The target is a DUF3861 domain-containing protein from Pleomorphomonas.

Target sequence: MPNAKENILAKHRFRVTVDAVPEAAERPLSFEFDSHDDLIALADRLGKTGDDDLLFLVGLKLFGEALLARRDDPLFKDFRPHFGELMKAIKGRRD

Starting antibody Fv, numbered sequentially along each chain: VH: DVQLQESGPGLVKPSQSLSLTCTVTGYSITSGYDWNWIRQFPGNELEWMGYISYRGDTKYNPSLKSRISITRDTSKNQFFLQLNPVTTEDTATYYCARAWSYPGLFDYWGQGTLVTVSA VL: DIKMTQSPSLMSASPGEKVTMTCSASSSLMAVYWYQQKPRSSPKPWIYLYGDLVSGVPARFSGSGSGTSYSLTISSMEAEDAATYYCQQADSTPLTFGAGTKLEIK

Structure prediction before any mutation:
């Protein structure tokens, strides 16, 4: 059953909306992006249900995607390895 | 089912131009991703040559700077490599490959085509 | 350009042995990616980002490391794992690869 298709990244597309509560904003923020992670399935697998857990998970994943998109930006040159260390530490705690 | 297939001459003389075509099926080259050329030398070393993005923007390895051109024909869903002039040091297997802009992983590769540069 | 150095260039292992190969970078990286290549085949994505296995890659594979030093480990060698493995950086352009580690089955 193995074939070349098993070695590719799946494409997932999400929308992020930031709106105010309890009174909705006149112009909430909204944007779409493609991800190599299924963020919703990941949250389900990790049992992330509280606001603090979702804030951390979603914030972390959005920032990581944004950081990768700015590959050559000198602002992040010295920071990038530290983000990598953080991600590996987080992954180790889930195991 | 995304497939990439290289085509072009397998033998080129020094000082001439190398021209290769990558034909993509199963995904439109204008819908996303970066469309790359990567070569593998006889000693198995891999070298990223450059890409044309889904928007048509190009980026090249500085080591190839004035010798390389990557273009596309969106109506045929093809992109092209031109390397001019070539020397025997350009003998390699040439791959086309699709990359995510982020994380920068090459997920689909063609089968590769050997190009020999000799007199 | 960020230079990627792989070691060893050639190694062999018996079925069931633990295999570890290394990849070092000329400057600190966020992550290192790995490809597997078998003879007469194109490279296949294998491990990316933070040690994440590409779909279909056996669980016996793992990626580890940080900064300038990274490794690929096979917990128990299988005959099908005989291949050449390349590491890659994507922290800056030009994207660069290591020279590869060829892994043979004993």
């Amino acid at each position: 059953m193995p074939n070349a298709k098993e070695n590719i990244l799946a494409k997932h597309r999400f929308r992020v909306t930031v709106d105010a509560v309890p009174e909705a904003a006149e112009r909430p923020l909204s944007f779409e992006f493609d991800s190599h992670d299924d963020l919703i399935a990941l949250a389900d697998r990790l049992g992330k249900t509280g606001d603090d857990d979702l804030l951390f998970l979603v914030g972390l994943k959005l920032f990581g995607e944004a950081l990768l998109a700015r590959r050559d930006d000198p602002l992040f040159k010295d920071f990038r390895p530290h983000f990598g260390e953080l991600m590996k530490a987080i992954k180790g705690r889930r195991d | 089912d995304v497939q990439l297939q290289e085509s072009g001459p397998g033998l080129v003389k020094p000082s001439q131009s190398l021209s290769l075509t990558c034909t993509v099926t199963g995904y439109s080259i204008t819908s996303g991703y970066d469309w790359n050329w990567i070569r593998q030398f006889p000693g198995n070393e891999l070298e990223w040559m450059g890409y044309i993005s889904y928007r048509g923007d190009t980026k090249y390895n500085p080591s190839l700077k004035s010798r390389i051109s990557i273009t596309r024909d969106t109506s045929k869903n093809q992109f092209f490599l031109q390397l001019n002039p070539v020397t025997t040091e350009d003998t390699a297997t040439y791959y086309c490959a699709r990359a995510w802009s982020y994380p920068g992983l090459f997920d689909y590769w063609g089968q590769g085509t050997l190009v020999t540069v000799s007199a | 350009d960020i230079k990627m150095t792989q070691s060893p260039s050639l190694m062999s292992a018996s079925p069931g042995e633990k295999v570890t190969m290394t990849c070092s970078a000329s400057s600190s990286l966020m992550a290192v990616y790995w490809y597997q290549q078998k003879p007469r085949s194109s490279p296949k994505p294998w491990i990316y980002l933070y040690g994440d296995l590409v779909s279909g890659v056996p669980a016996r594979f793992s990626g580890s490391g940080s900064g300038t030093s990274y490794s690929l480990t096979i917990s128990s060698m299988e005959a099908e794992d005989a291949a050449t493995y390349y590491c890659q950086q994507a922290d800056s352009t030009p994207l660069t690869f290591g020279a590869g580690t060829k892994l043979e089955i004993k």

All structures and binding effects described here are predicted by computation, not measured.

## Mutant 1: VL D52V

Think of VL D52V as a large downgrade to predicted binding. In the parent, this CDR-L2 aspartate forms a salt bridge with K91, on a target helix. Valine has no charge to offer the lysine, and the mutant cannot be placed on the target with confidence. The charge pair probably helps anchor the antibody, and the parent keeps D52.

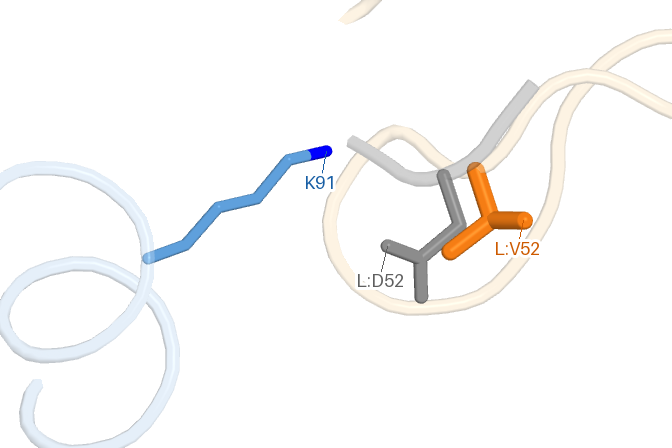
VL D52V beside target K91, with the old side chain in gray, the new one in orange and the target in blue. Here and below, any dashes link polar atoms that lie close in one sampled model; the discussion ignores those that don't recur across predictions.

## Mutant 2: VL V54A

With VL V54A, predicted engagement of the target is essentially unchanged. The CDR-L2 valine rests against N7 and I8 in the target's N-terminal loop, whereas the shorter alanine only grazes N7 and L9. This packing seems to contribute little, and the replacement is not adopted.

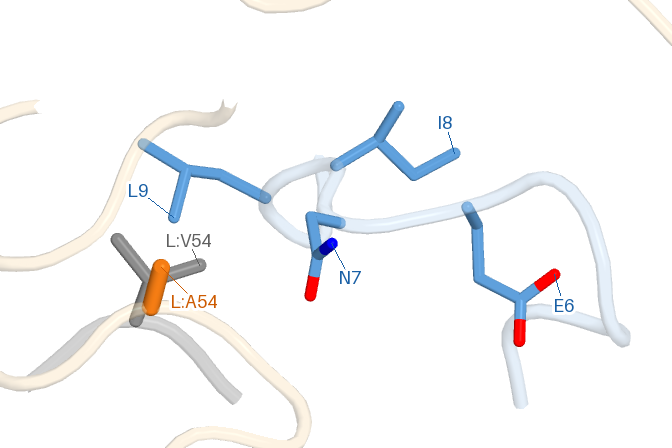
VL V54A with target E6, N7, I8 and L9.

## Mutant 3: VH D107S + VL S55I

In simulations of the complex, VH D107S + VL S55I is predicted to bind more favorably than the parent. In CDR-H3, D107 only brushes target I8 and L9, and serine makes no lasting contact. In CDR-L2, S55 has a backbone-to-backbone hydrogen bond with target N7, which gives way to faint isoleucine contacts with E6 and I8.

Neither site explains the gain directly. Elsewhere, VH W100 picks up packing on target D34 and VH Y102 a backbone hydrogen bond to R71, while VH Y108, VL Y48 and VL V54 lose some packing. CDR-H3 may be seated better, but neither replacement can be credited alone. This mutant becomes the parent.

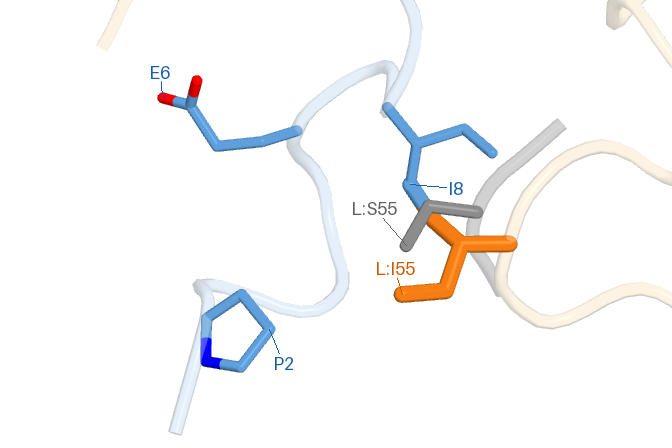
VL S55I with target P2, E6 and I8.

## Mutant 4: VH Y102K

Set VH Y102K against the parent, and the mutant is the weaker predicted binder. The CDR-H3 tyrosine lies on helical L68 and A69 of the target and hydrogen-bonds to the backbone of D34. Lysine keeps the A69 contact and its own backbone bond to R71, but lets go of L68 and D34.

Although VL Y48 regains packing on target H36, the lysine finds no salt bridge in this setting, so it apparently gives up the ring's contacts for little return. The parent stands.

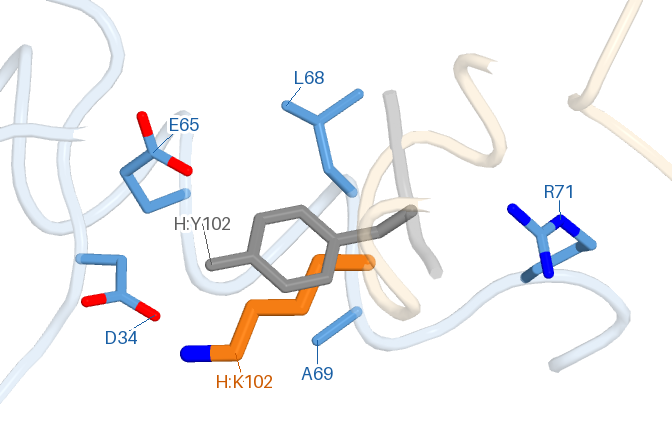
VH Y102K with target D34, E65, L68, A69 and R71.

## Mutant 5: VL D52L

For binding to the target, VL D52L is predicted to be severely detrimental. The salt bridge to target K91 again loses its acid, and no reliable complex emerges. Since leucine does no better than the smaller valine, the missing charge is a likelier cause than side-chain size. D52 stays.

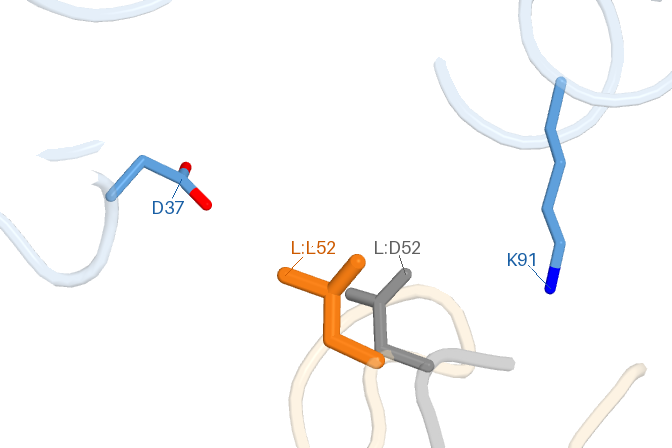
VL D52L with target D37 and K91.

## Mutant 6: VH P103Y

VH P103Y is expected to improve binding. The parent's CDR-H3 proline makes only glancing contact with target L9 and R71. Tyrosine packs against H36, E65 and L68, and hydrogen-bonds to E65 and the backbone of H36. A broad ring with a polar tip plausibly suits this spot, where nonpolar surface lies beside hydrogen-bonding groups.

VL Y48 also gains packing and a hydrogen bond with target H36, and VL V54 returns to N7. These gains appear to outweigh the loss of the VH Y102 bond to target D34 and some packing by VL M30 and Y50. This mutant is the new parent.

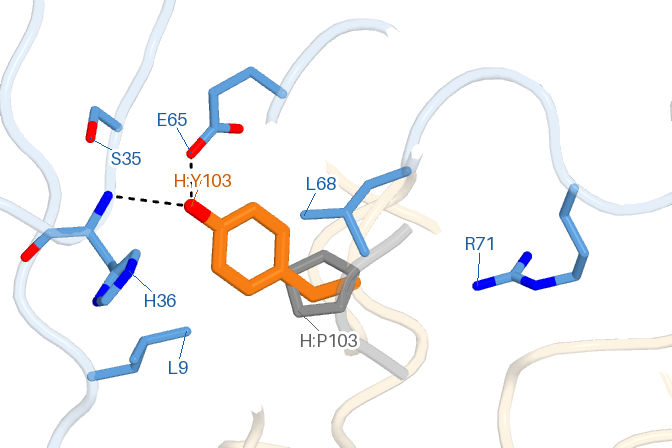
VH P103Y with target L9, S35, H36, E65, L68 and R71.

## Mutant 7: VL Y50L + VL D91N

Think of VL Y50L + VL D91N as a major step down in predicted binding. In the parent, Y50 of CDR-L2 covers F83, G84 and M87 on a target helix, and D91 of CDR-L3 forms a salt bridge with R80. The mutant has no dependable binding geometry.

Leucine lacks the flat face that can lie close over a helix at a glycine, and asparagine lacks the charge that attracts arginine. Either loss or both could be responsible, and neither replacement is kept.

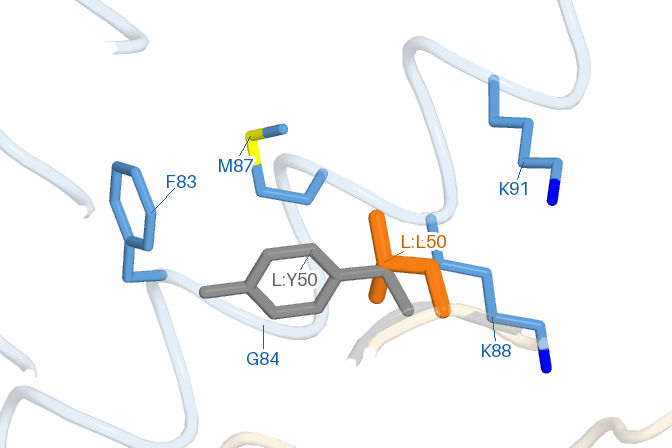
VL Y50L with target F83, G84, M87, K88 and K91.

## Mutant 8: VH Y103Q

With VH Y103Q, predicted engagement of the target wanes. Glutamine merely skims target H36, E65, L68 and R71, without the tyrosine's packing or hydrogen bonds, and the bond from VL Y48 to H36 disappears. Added packing by VL M30, Y50 and T93 does not compensate. Polarity alone seems insufficient without the ring's bulk and reach, so Y103 remains.

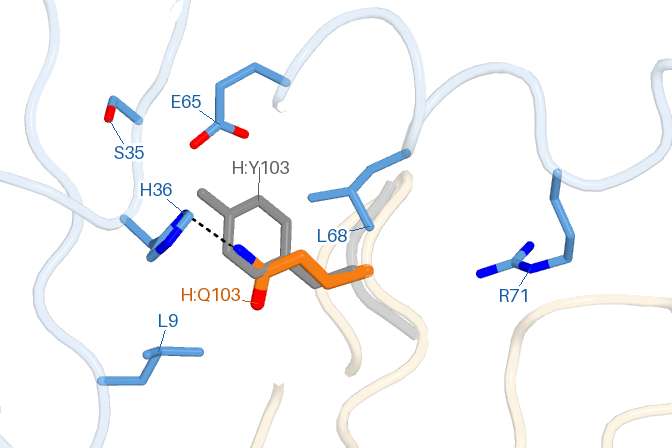
VH Y103Q with target L9, S35, H36, E65, L68 and R71.

## Mutant 9: VH Y108D

In the modelled complex, VH Y108D binds about as favorably as the parent. This tyrosine at the end of CDR-H3 is only just in reach of target I8, and aspartate has no persistent contact. VH W100 meanwhile trades packing on target D34 for A10. With little apparently at stake here, the parent is retained.

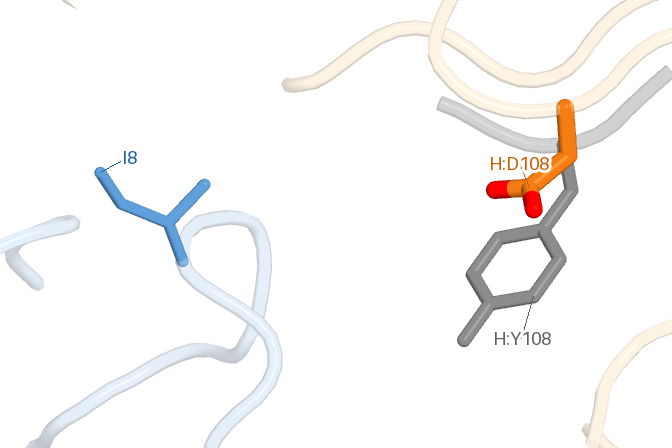
VH Y108D beside target I8.

## Mutant 10: VL I55N

Compare VL I55N with the parent, and the two are predicted to bind about equally. Isoleucine now sits against target A10, whereas asparagine packs on I8 and hydrogen-bonds to its backbone. The target's N-terminal loop seems to accommodate polar and nonpolar partners alike, so an added hydrogen bond need not bring a gain. I55 is kept.

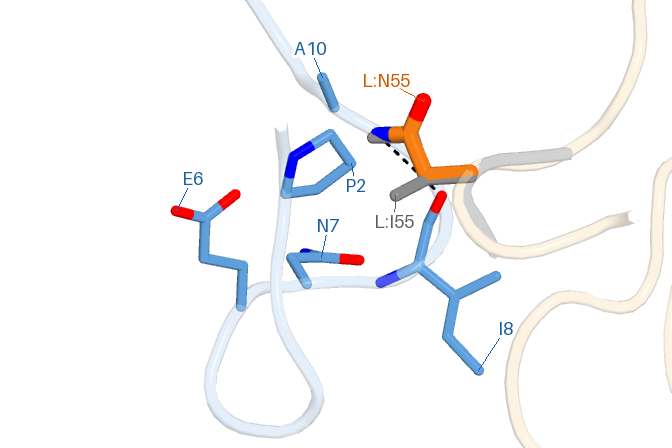
VL I55N with target P2, E6, N7, I8 and A10.

## Mutant 11: VL Y33V

For predicted binding, VL Y33V is highly detrimental. This CDR-L1 tyrosine hardly meets target L68, and valine makes no stable contact, so the direct change is too small to explain the result.

The effects spread to CDR-H3: VH W100 loses packing on target K11 and D34, and VH Y102 leaves L68. Contacts appear too, including hydrogen bonds from VH Y33 to target D34 and from VH W100 to the A10 backbone. The VL ring may buttress CDR-H3, and the parent keeps it.

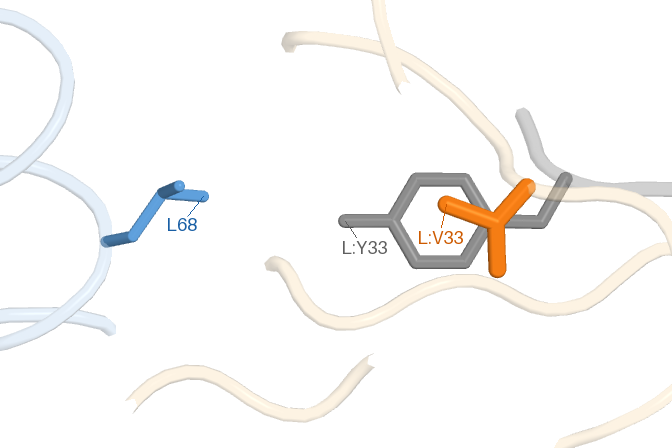
VL Y33V beside target L68.

## Mutant 12: VL L29Y

VL L29Y is expected to weaken binding greatly. Leucine and tyrosine at this CDR-L1 position both do no more than brush target P81. Elsewhere, VL Y48 loses its hydrogen bond to target H36, while VL G67 and Y70 gain bonds to E85 and K88, and VL M30 packs on F83.

These contacts do not readily explain so large a drop. The bulkier ring may distort CDR-L1 and shift how VL sits. The replacement is discarded.

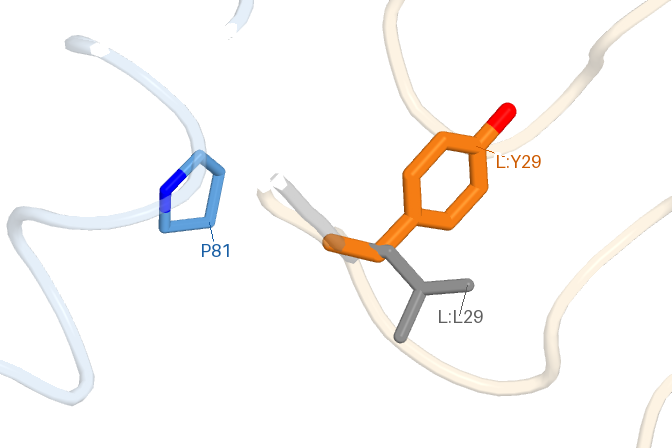
VL L29Y beside target P81.

## Mutant 13: VH Y102K

Think of VH Y102K, made in the present parent, as an upgrade to predicted binding. Lysine preserves the tyrosine's packing on target L68 and A69 and the backbone bond to R71. It adds a salt bridge with E65 and a hydrogen bond to the D34 backbone, a good use of a long nonpolar stem with a charged tip.

The same replacement is unfavorable in mutant 4, whose parent differs only in having proline at VH 103. Y103 probably positions the loop so that lysine can reach E65, and Y102 has already lost its D34 bond here, leaving less to sacrifice. A replacement's value can depend on its neighbor. This mutant becomes the parent.

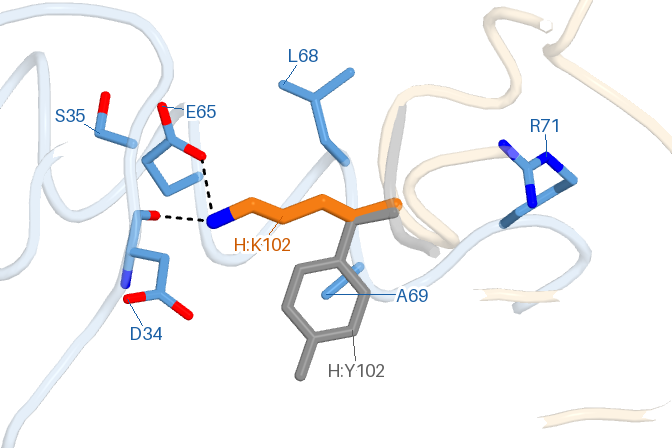
VH Y102K with target D34, S35, E65, L68, A69 and R71.

## Mutant 14: VH S107E

With VH S107E, computed engagement of the target holds roughly steady. Serine grazes target I8, glutamate grazes N7 and L9, and VH K59 forms a salt bridge with target D72. Since an acid is tolerated here, simple removal of negative charge is unlikely to explain mutant 3. S107 stays.

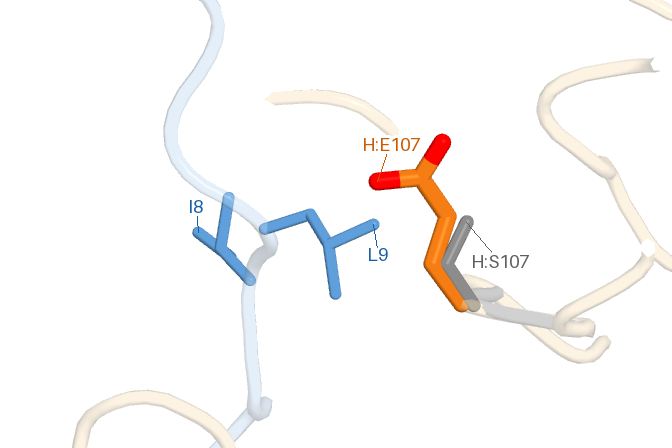
VH S107E with target I8 and L9.

## Mutant 15: VH Y103N

In simulations, VH Y103N is predicted to bind far less favorably than the parent. Asparagine retains packing on target L68 but loses the tyrosine's packing and hydrogen bonds at H36 and E65. The bonds from VH S101 to target R71 and from VL Y48 to H36 also go. Like glutamine, this amide seems too small to fill the site and support its neighbors. Y103 is retained.

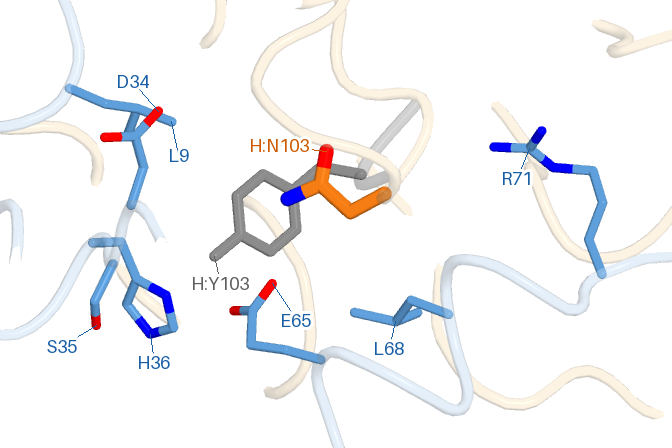
VH Y103N with target L9, D34, S35, H36, E65, L68 and R71.

## Mutant 16: VL D91F

Set VL D91F against the parent, and the mutant is predicted to bind more weakly. Phenylalanine exchanges the salt bridge with target R80 for packing on R71, and nearby VL T93 loses its hydrogen bonds to target D72. Extra packing by VH K102, VL Y50 and VL I55 apparently cannot repay these polar losses. D91 stays.

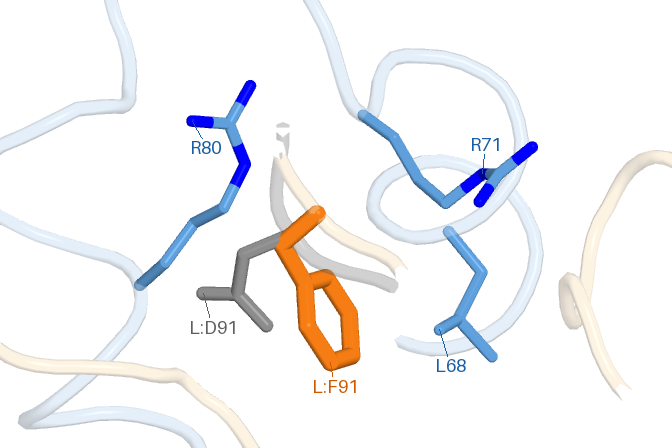
VL D91F with target L68, R71 and R80.

## The resulting design

The best design is mutant 13, carrying VH Y102K + P103Y + D107S and VL S55I. It has a confidently modelled interface and is predicted to bind far better than the starting antibody.

Final sequence: VH: DVQLQESGPGLVKPSQSLSLTCTVTGYSITSGYDWNWIRQFPGNELEWMGYISYRGDTKYNPSLKSRISITRDTSKNQFFLQLNPVTTEDTATYYCARAWSKYGLFSYWGQGTLVTVSA VL: DIKMTQSPSLMSASPGEKVTMTCSASSSLMAVYWYQQKPRSSPKPWIYLYGDLVIGVPARFSGSGSGTSYSLTISSMEAEDAATYYCQQADSTPLTFGAGTKLEIK

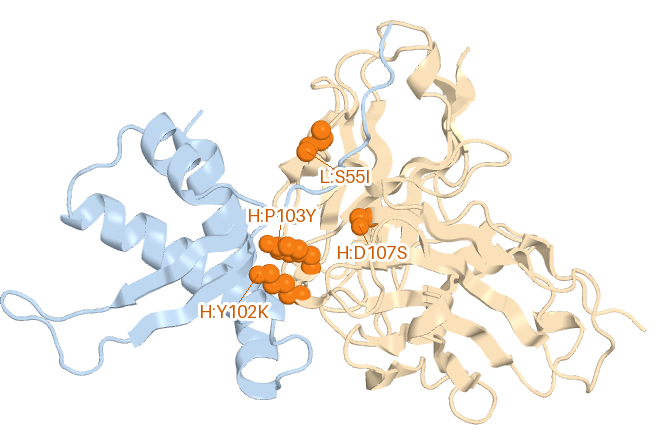
The final complex, with the target in pale blue, the antibody in pale orange and side chains that differ from the start as orange spheres.

## What the target wants

The predictions favor a CDR-H3 that fills the patch around target H36, E65 and L68. This calls for tyrosine at VH 103 in preference to proline or an amide, and for lysine at VH 102 only alongside that tyrosine. VH W100 and VL M30, Y48 and L49 supply surrounding packing, though none is tested by replacement.

The models also favor acids at VL 52 and VL 91, facing target K91 and R80. VL Y50 is worth keeping over target G84 and M87, although its contribution is not isolated.

The replacements to avoid, by these predictions, are nonpolar residues in place of those acids, a small residue at VL Y33 and a bulky ring at VL L29; the last two positions matter despite scant target contact. VL 54 and 55 and VH 107 and 108, beside the target's N-terminal loop, tolerate the single replacements tried, with no clear predicted gain.